User: The target is the bacterial 3-oxoacyl-[acyl-carrier-protein] reductase FabG.

Target sequence: MELQDQVVFITGGAGGLGRAMCHEFANQGARLIVGYRSNAAGAAALVGELGGDGHSAKEAPVEDSRRLTSLAGEIEAEYGRLDILINNAGITRFVAHNDLDGLDDELIDDIFRTNWRGAFACVRALRPLLGTGAGGLVINISSIAGVTAMGSNIAYCASKAAMNTMTMSLARALAPQIRVVSLSPGLAETDFVTGLDQAWWDEQSQRTPLQRLARPEDVAQAALAVATGLKFSNGCIIAVDGGRPLT

Starting minibinder: KRKLTPEEVQAIRREYYEDMLQAVLRFQEAMDVQDDPDSEEAQQNREEFRERVKHIREKYEKRLQQ

Predicted complex (target, then binder):
Amino acid sequence: MELQDQVVFITGGAGGLGRAMCHEFANQGARLIVGYRSNAAGAAALVGELGGDGHSAKEAPVEDSRRLTSLAGEIEAEYGRLDILINNAGITRFVAHNDLDGLDDELIDDIFRTNWRGAFACVRALRPLLGTGAGGLVINISSIAGVTAMGSNIAYCASKAAMNTMTMSLARALAPQIRVVSLSPGLAETDFVTGLDQAWWDEQSQRTPLQRLARPEDVAQAALAVATGLKFSNGCIIAVDGGRPLT
Amino acid sequence: KRKLTPEEVQAIRREYYEDMLQAVLRFQEAMDVQDDPDSEEAQQNREEFRERVKHIREKYEKRLQQ
Repeated sequence: MELQDQVVFITGGAGGLGRAMCHEFANQGARLIVGYRSNAAGAAALVGELGGDGHSAKEAPVEDSRRLTSLAGEIEAEYGRLDILINNAGITRFVAHNDLDGLDDELIDDIFRTNWRGAFACVRALRPLLGTGAGGLVINISSIAGVTAMGSNIAYCASKAAMNTMTMSLARALAPQIRVVSLSPGLAETDFVTGLDQAWWDEQSQRTPLQRLARPEDVAQAALAVATGLKFSNGCIIAVDGGRPLT
Repeated sequence: KRKLTPEEVQAIRREYYEDMLQAVLRFQEAMDVQDDPDSEEAQQNREEFRERVKHIREKYEKRLQQ
């Protein structure tokens, strides 16, 4: 297994993308630390579902830098290493882009505190562990919204674009000990959505150059490829969107 | 009052598809960050999405019936 005994910490690990990545990495022999904010039960359930042993769930509200500091101590004490950090946690809320008054300062601050500062704070707290041994990897989960500016609100889009810039800066600053890469997922097909006609889904698939929408597994496979196959890639933003923004 | 041309119908359908795309993207982003898919917050997100889809459909049905 290509990741045998490597320790992987995923923020937002019990959510849709996080769950898919946890399974993909566990199937390669990694020990997963499933980060959660409030869903301790869901994270514990996921730990029980993962292949292999040595997984754990840990409270990781990324907006709480003091907790992230104590969490780094817990990971060191329990695992003695950290090989891969995946910054996947985020927040958003719908505010139409033309509703400038609805995007109030509190929401803007909350979004940046979680989506950008939270990711930065995780790197800040965990880099001592990531920088030991053969070297570490940080994967930042951004979004097509950071490129197209088509997302739930202007601040969310901005936070994802800012995350891509942070990837470039950290990749330079933390070399050669730690690589930093962004994954930029696009529109995904979800079995969860009811009430939409199939013609609409078919149109979105046909507008995508690869003729289908992404799935969480595509993001998980891309993350695994960065860790196992793209070892000379650093400071880049890798799209997982089937070419959708080009149409 | 006149009937819509095929070009006018196509333009209305493009607007429908784009409005629906925005609704779906917002919902996905809200659910992607959802820590607990069975929480009251997740249920509220699903209901808000359902109501938004209904609104979009009604809006564009009316425009196509001109």

Every structure and binding effect here is a computed prediction, not a measurement.

The first variant combines E29L and V53F. Binder E29 hydrogen-bonds to target S152 and touches G151 and Y156, while binder V53 meets target L196. What is the expected binding outcome?

Advisor: Probably diminished binding in the prediction, so the starting design stays. The variant cannot be placed reliably on the target, leaving no contacts to interpret. Leucine cannot make glutamate's side-chain hydrogen bonds, but either swap could be responsible.

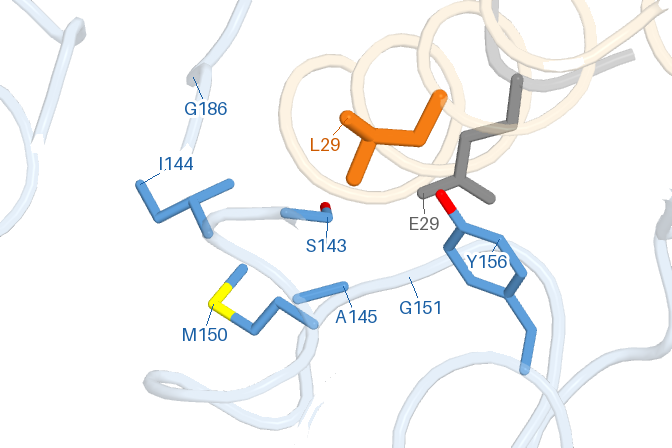
E29L, with the old side chain in gray, the new one in orange and target residues, including G151 and Y156, in blue. In every panel, a dashed line is a polar contact in that particular model; the discussion ignores those that don't recur across predictions.

User: Binder E18 forms a salt bridge with target R207, and binder R57 hydrogen-bonds to the target's G195 backbone. Is E18D with R57N harmful or helpful?

Advisor: Neither, apparently, in the prediction, so both are dropped. D18 keeps the salt bridge, N57 makes no lasting contact, and binder V53 leaves target L196. These second-helix contacts may contribute little.

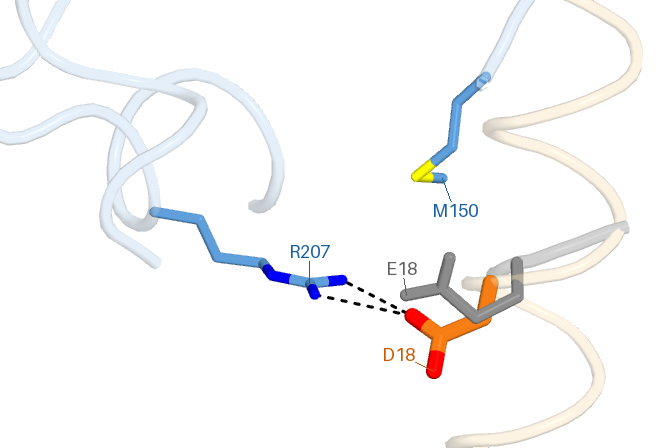
E18D beside target M150 and R207.

User: L21, in the binder's first helix, rests against target L187 and W200. Is binding lost with L21F?

Advisor: No, it's predicted to be preserved, and L21 stays. F21 keeps those partners and reaches target Q204 and R244, while binder R52 meets target F94. There seems to be room for a ring, but no reward for it.

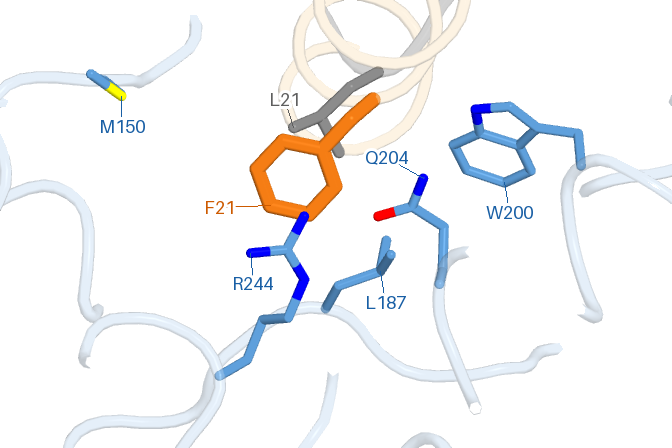
L21F among target L187, W200, Q204 and R244.

User: Binder R26 touches target F94 and S152. In the binder's loop, D35 lies along target R37 to N39, hydrogen-bonding to S38 and N39. Would R26Q with D35E be expected to raise or lower binding?

Advisor: Raise it, most likely, making this the best design so far. Q26 adds a hydrogen bond to the target's G151 backbone. E35 keeps the loop's bonds, adds one to the target's R37 backbone and reaches Y36. Better pairing with backbone groups may explain the gain, though neither swap is tested alone.

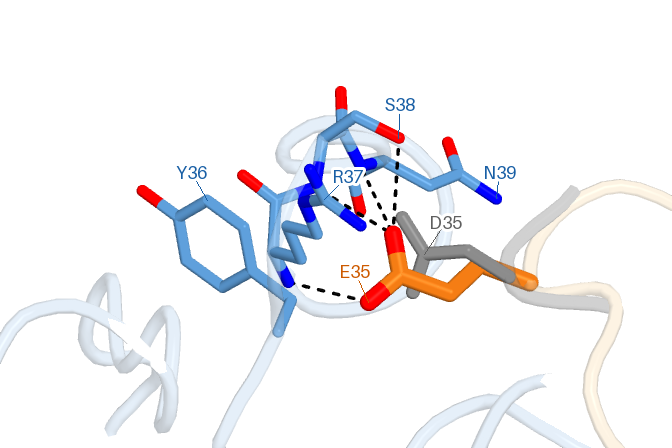
D35E alongside target Y36, R37, S38 and N39.

User: Binder M20 sits against target L196 and W200. Estimate whether M20L improves, impairs or maintains binding.

Advisor: It likely improves predicted binding, and is carried forward. L20 touches the same residues, and binder F49 loses target L196, so the contacts don't explain the gain. Perhaps the less flexible leucine settles more readily on this hydrophobic patch.

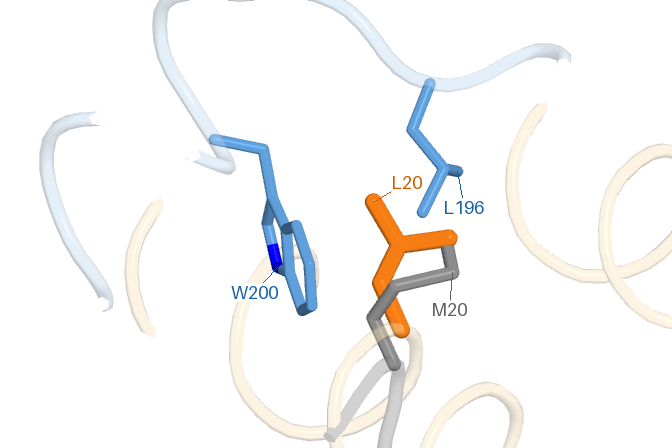
M20L next to target L196 and W200.

User: Binder Q22 only grazes target M150. What is the expected binding outcome of Q22W?

Advisor: Probably improved binding, as modelled, and W22 is kept. It lies against target H97 and M150, and binder L21 now meets M150 too. The broad ring plausibly buries surface that glutamine leaves exposed.

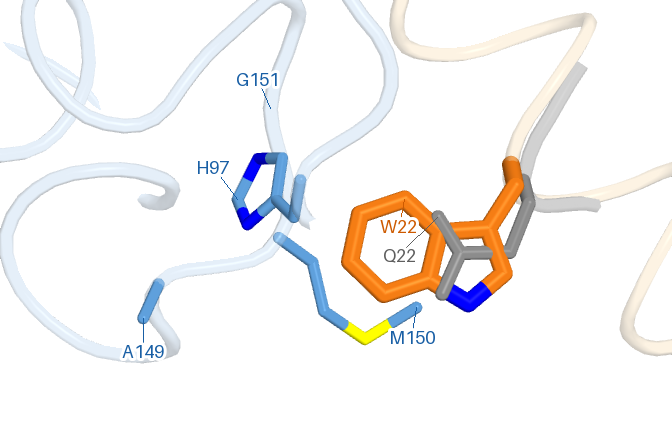
Q22W near target H97 and M150.

User: Binder Q26 touches target F94 and S152 and bonds to the G151 backbone. Binder E29 bonds to target S152, beside G151 and Y156. Is Q26N with E29D harmful or helpful?

Advisor: Apparently neither for predicted binding, so the pair is set aside. Both shorter side chains lose target G151, but N26 bonds to the S152 backbone and D29 retains the S152 bonds. Binder Q28 gains a bond to the target's G186 backbone and leaves F192. The gains and losses may balance.

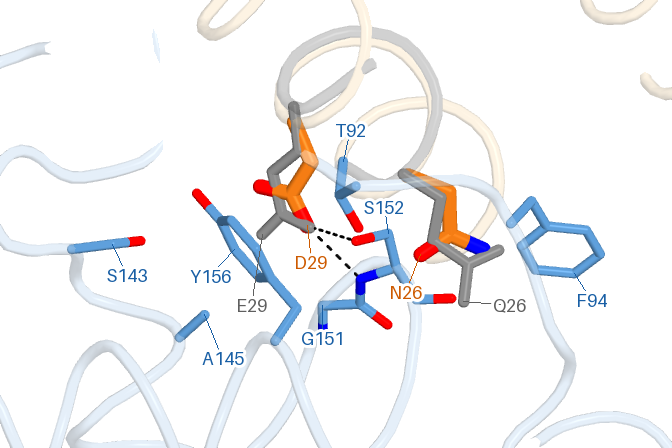
E29D and Q26N with target F94, G151, S152 and Y156.

User: In the best design so far, E18 only brushes target M150 and R207. Is binding lost with E18Q?

Advisor: No, it's expected to be preserved, and E18 stays. Q18 makes the same faint contacts, suggesting that a negative charge matters little here.

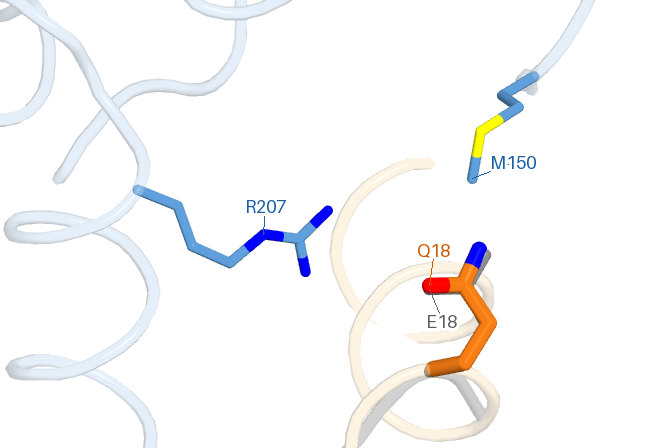
E18Q near target M150 and R207.

User: Binder Y17 leans on target W200 and E203, and its backbone bonds to W200. Binder E35 bonds along target R37 to N39. Relative to the best design so far, would Y17S with E35Q be expected to raise or lower binding?

Advisor: Lower it, most likely, and the predicted drop is large, so neither is kept. S17 hydrogen-bonds to target W200, E203 and Q204 but lacks the ring's packing. Q35 retains only its own backbone's bond to target N39, perhaps because an amide suits that loop less than a carboxylate does. Either loss could dominate.

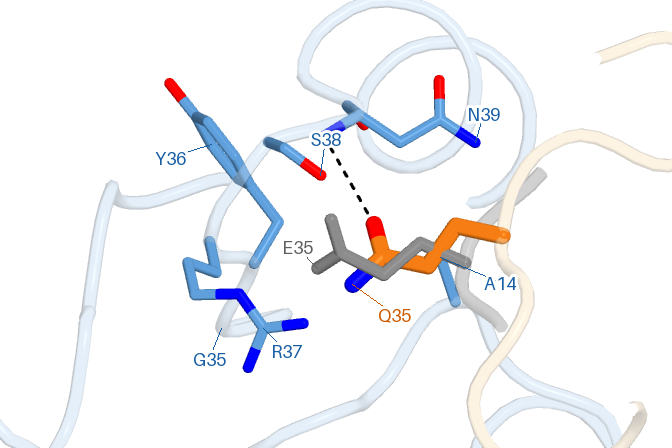
E35Q beside target R37, S38 and N39.

User: Binder Q28 hydrogen-bonds to the target's A188 backbone and touches F192 and V193. Estimate whether Q28A improves, impairs or maintains binding.

Advisor: It likely impairs predicted binding, so Q28 stays. A28 has no stable contact, binder L21 loses target L187, and binder Q26 loses its packing against target G151. Glutamine's reach and hydrogen bonding may help seat the helix.

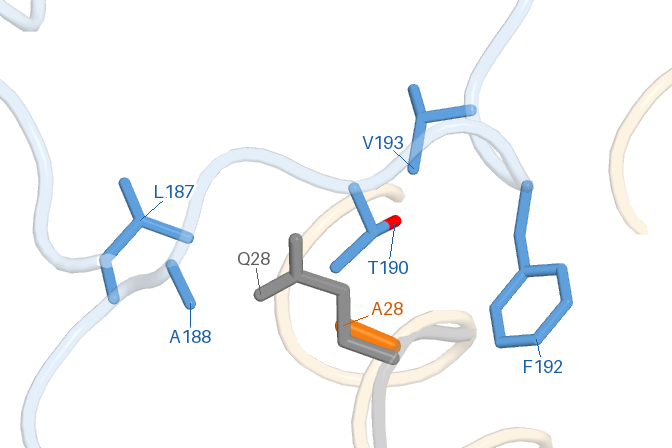
Q28A with target A188, F192 and V193.

User: Binder L21 nestles among target M150, L187 and W200, while binder W22 covers target H97 and M150. What is the expected binding outcome of L21D with W22F?

Advisor: Probably a steep fall in predicted binding, and both are discarded. D21 trades its hydrophobic contacts for a salt bridge to target R244, while F22 keeps tryptophan's partners and adds target G151. Binder Y17 also loses its backbone bond to target W200. Putting a charge in an oily patch is a plausible cause, though the smaller ring may contribute.

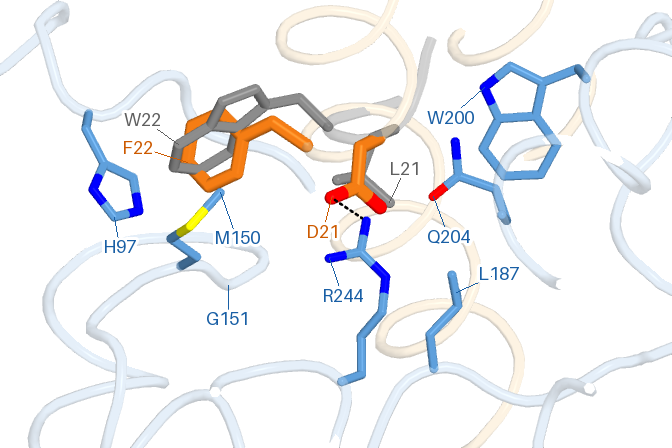
L21D and W22F among target H97, M150, W200 and R244.

User: Binder Q26 bonds to the target's G151 backbone, and binder F27 lies against target F192 and V193. Is Q26N with F27L harmful or helpful?

Advisor: Neither, going by the prediction, so the best design so far stands. N26 again bonds to the target's S152 backbone instead, and L27 keeps phenylalanine's partners. Binder position 27 may need only a hydrophobic side chain, with or without a ring.

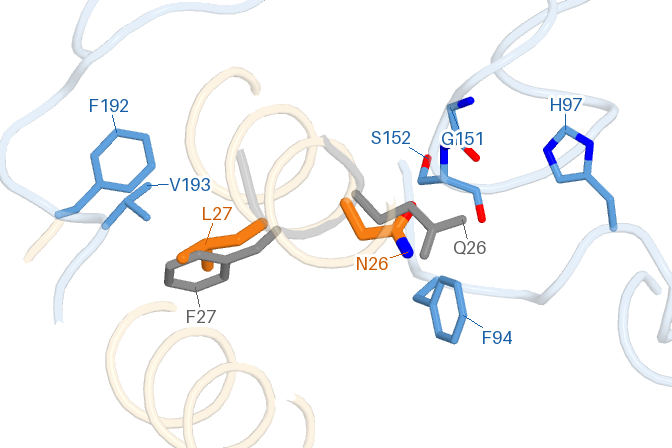
Q26N and F27L with target G151, S152, F192 and V193.

User: R52, in the binder's second helix, touches target F94. Is binding lost with R52Y?

Advisor: Yes, predicted binding declines, and R52 stays. Y52 still touches target F94, but binder Q26 loses its bond to the target's G151 backbone, so the cost may be indirect.

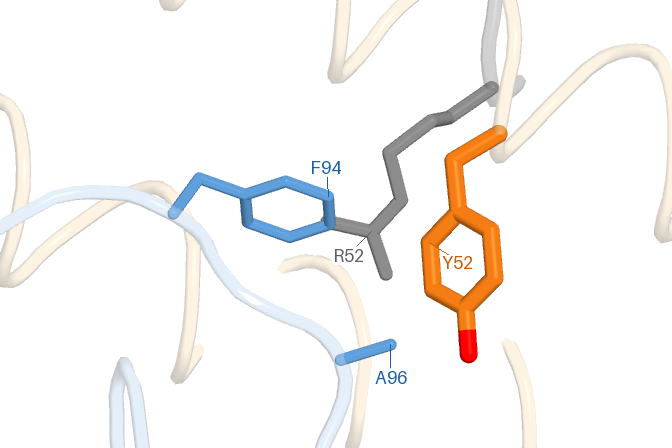
R52Y near target F94 and A96.

User: Binder E29 bonds to target S152 and touches G151 and Y156, while binder A30 scarcely reaches target T92. Would E29D with A30L be expected to raise or lower binding?

Advisor: Raise it, most likely, and both are carried forward. D29 holds on to target S152 and Y156, while L30 spreads across target T92, R93 and F94. Nearby contacts shift, with binder Q28 bonding to the target's G186 backbone and binder M31 meeting target T190. Leucine's added packing is a plausible reason, but no variant isolates it.

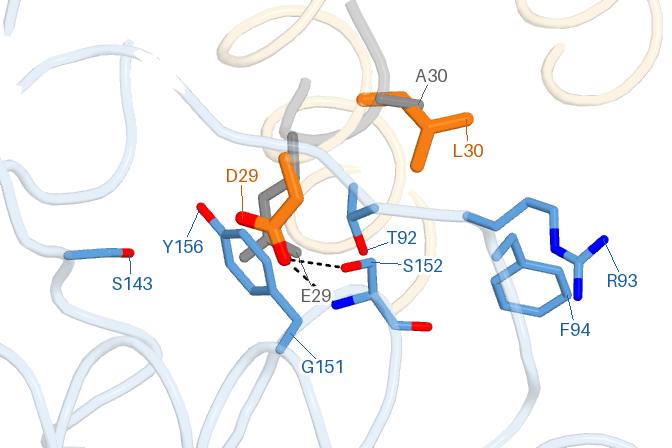
E29D and A30L with target T92, R93, F94, S152 and Y156.

User: Binder W22 rests on target H97 and M150, and binder D29 bonds to target S152. Estimate whether W22L with D29Y improves, impairs or maintains binding.

Advisor: It likely impairs predicted binding severely, so neither is kept. L22 merely skims target G151. Y29 touches target A145, G151, S152 and Y156 but makes no hydrogen bonds. Losing the ring's coverage, the polar anchor or both could explain the drop.

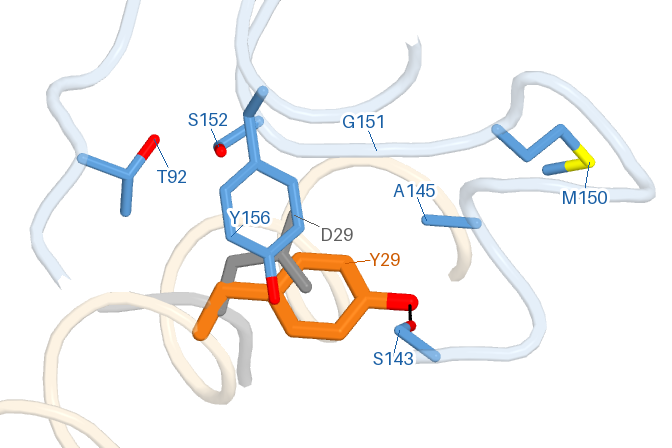
D29Y among target A145, G151, S152 and Y156.

User: Binder E35 touches target Y36 and bonds along R37 to N39. What is the expected binding outcome of E35Y?

Advisor: Probably diminished binding, as modelled, so E35 stays. Y35 keeps its backbone bond to target N39, but now touches target G12 and A89 and bonds to the G90 backbone. That seems a poor exchange for the carboxylate's hydrogen-bond network.

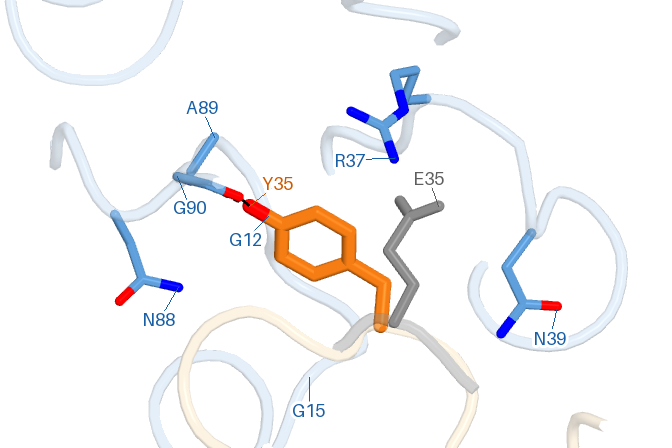
E35Y with target G12, N39, A89 and G90.

User: Binder D32 has only a glancing contact with target L17, and binder F49 sits against target V193. Is D32H with F49Y harmful or helpful?

Advisor: Neither, apparently, as modelled, and the pair is dropped. H32 settles against target L17, while Y49 trades target V193 for a bond to the T194 backbone. These changes may be minor or may cancel.

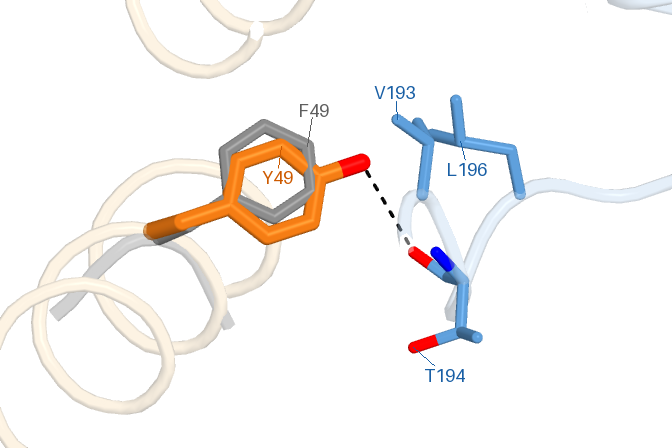
F49Y beside target V193, T194 and L196.

User: Binder L25 contacts target M150 and L187, and binder D29 bonds to target S152 beside Y156. Is binding lost with L25Y plus D29Y?

Advisor: Yes, predicted binding declines sharply, and neither is kept. Y25 retains leucine's partners and adds target I144, while Y29 touches target A145, G151 and Y156 but loses S152. Both variants containing D29Y fare far worse, which hints that its lost hydrogen bonds matter, although each carries another swap.

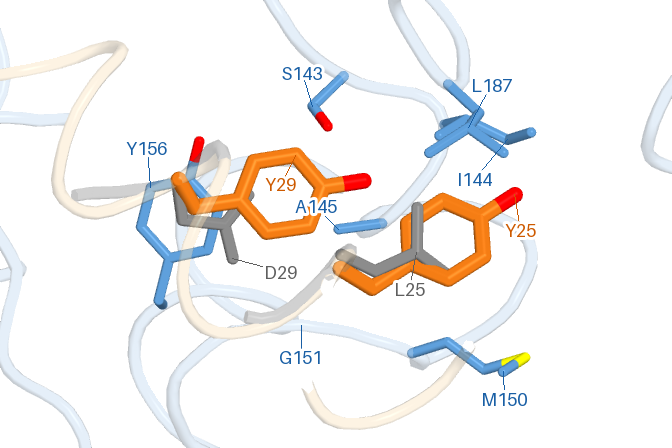
D29Y and L25Y among target I144, M150, Y156 and L187.

User: Which design is best overall?

Advisor: The one carrying M20L, Q22W, R26Q, E29D, A30L and D35E, which is predicted to bind far better than the start, with a confidently modelled interface.

Final sequence: KRKLTPEEVQAIRREYYEDLLWAVLQFQDLMDVQEDPDSEEAQQNREEFRERVKHIREKYEKRLQQ

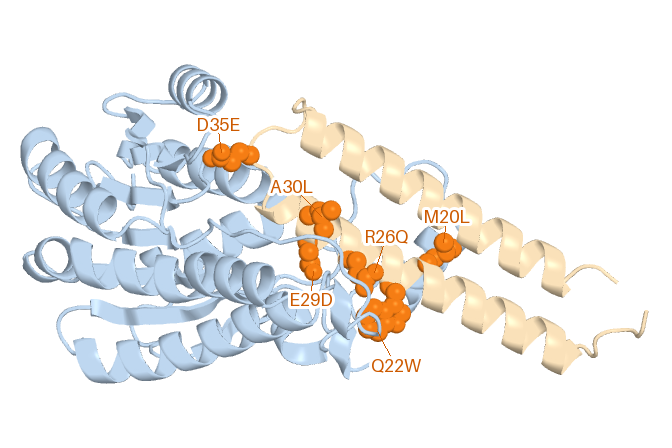
The final complex, with the target in pale blue, the binder in pale orange and side chains that differ from the start as orange spheres.

User: What does this target want from a binder?

Advisor: The predictions favor an interface carried mainly by the binder's first helix and the loop after it. Its hydrophobic part places L20 and L21 against target W200, W22 over target H97 and M150, and L30 along target T92 to F94. Phenylalanine is tolerated at binder position 21, and leucine appears acceptable at 27.

They also favor polar side chains that reach the target's backbone: Q28 at target G186 and A188, glutamine or asparagine at 26 near target G151 and S152, an acid at 29 for target S152, and E35 along target R37 to N39. Binder positions 18 and 57 seem more forgiving.

The clearest swaps to avoid are Q28A, E35Y and R52Y, each of which lowers predicted binding alone. Paired swaps also caution, less directly, against a charge at binder position 21, leucine or tyrosine at 29, a neutral amide at 35, and removing the rings at 17 and 22. New contacts need not compensate when a swap gives up hydrophobic packing or an acid's hydrogen bonds.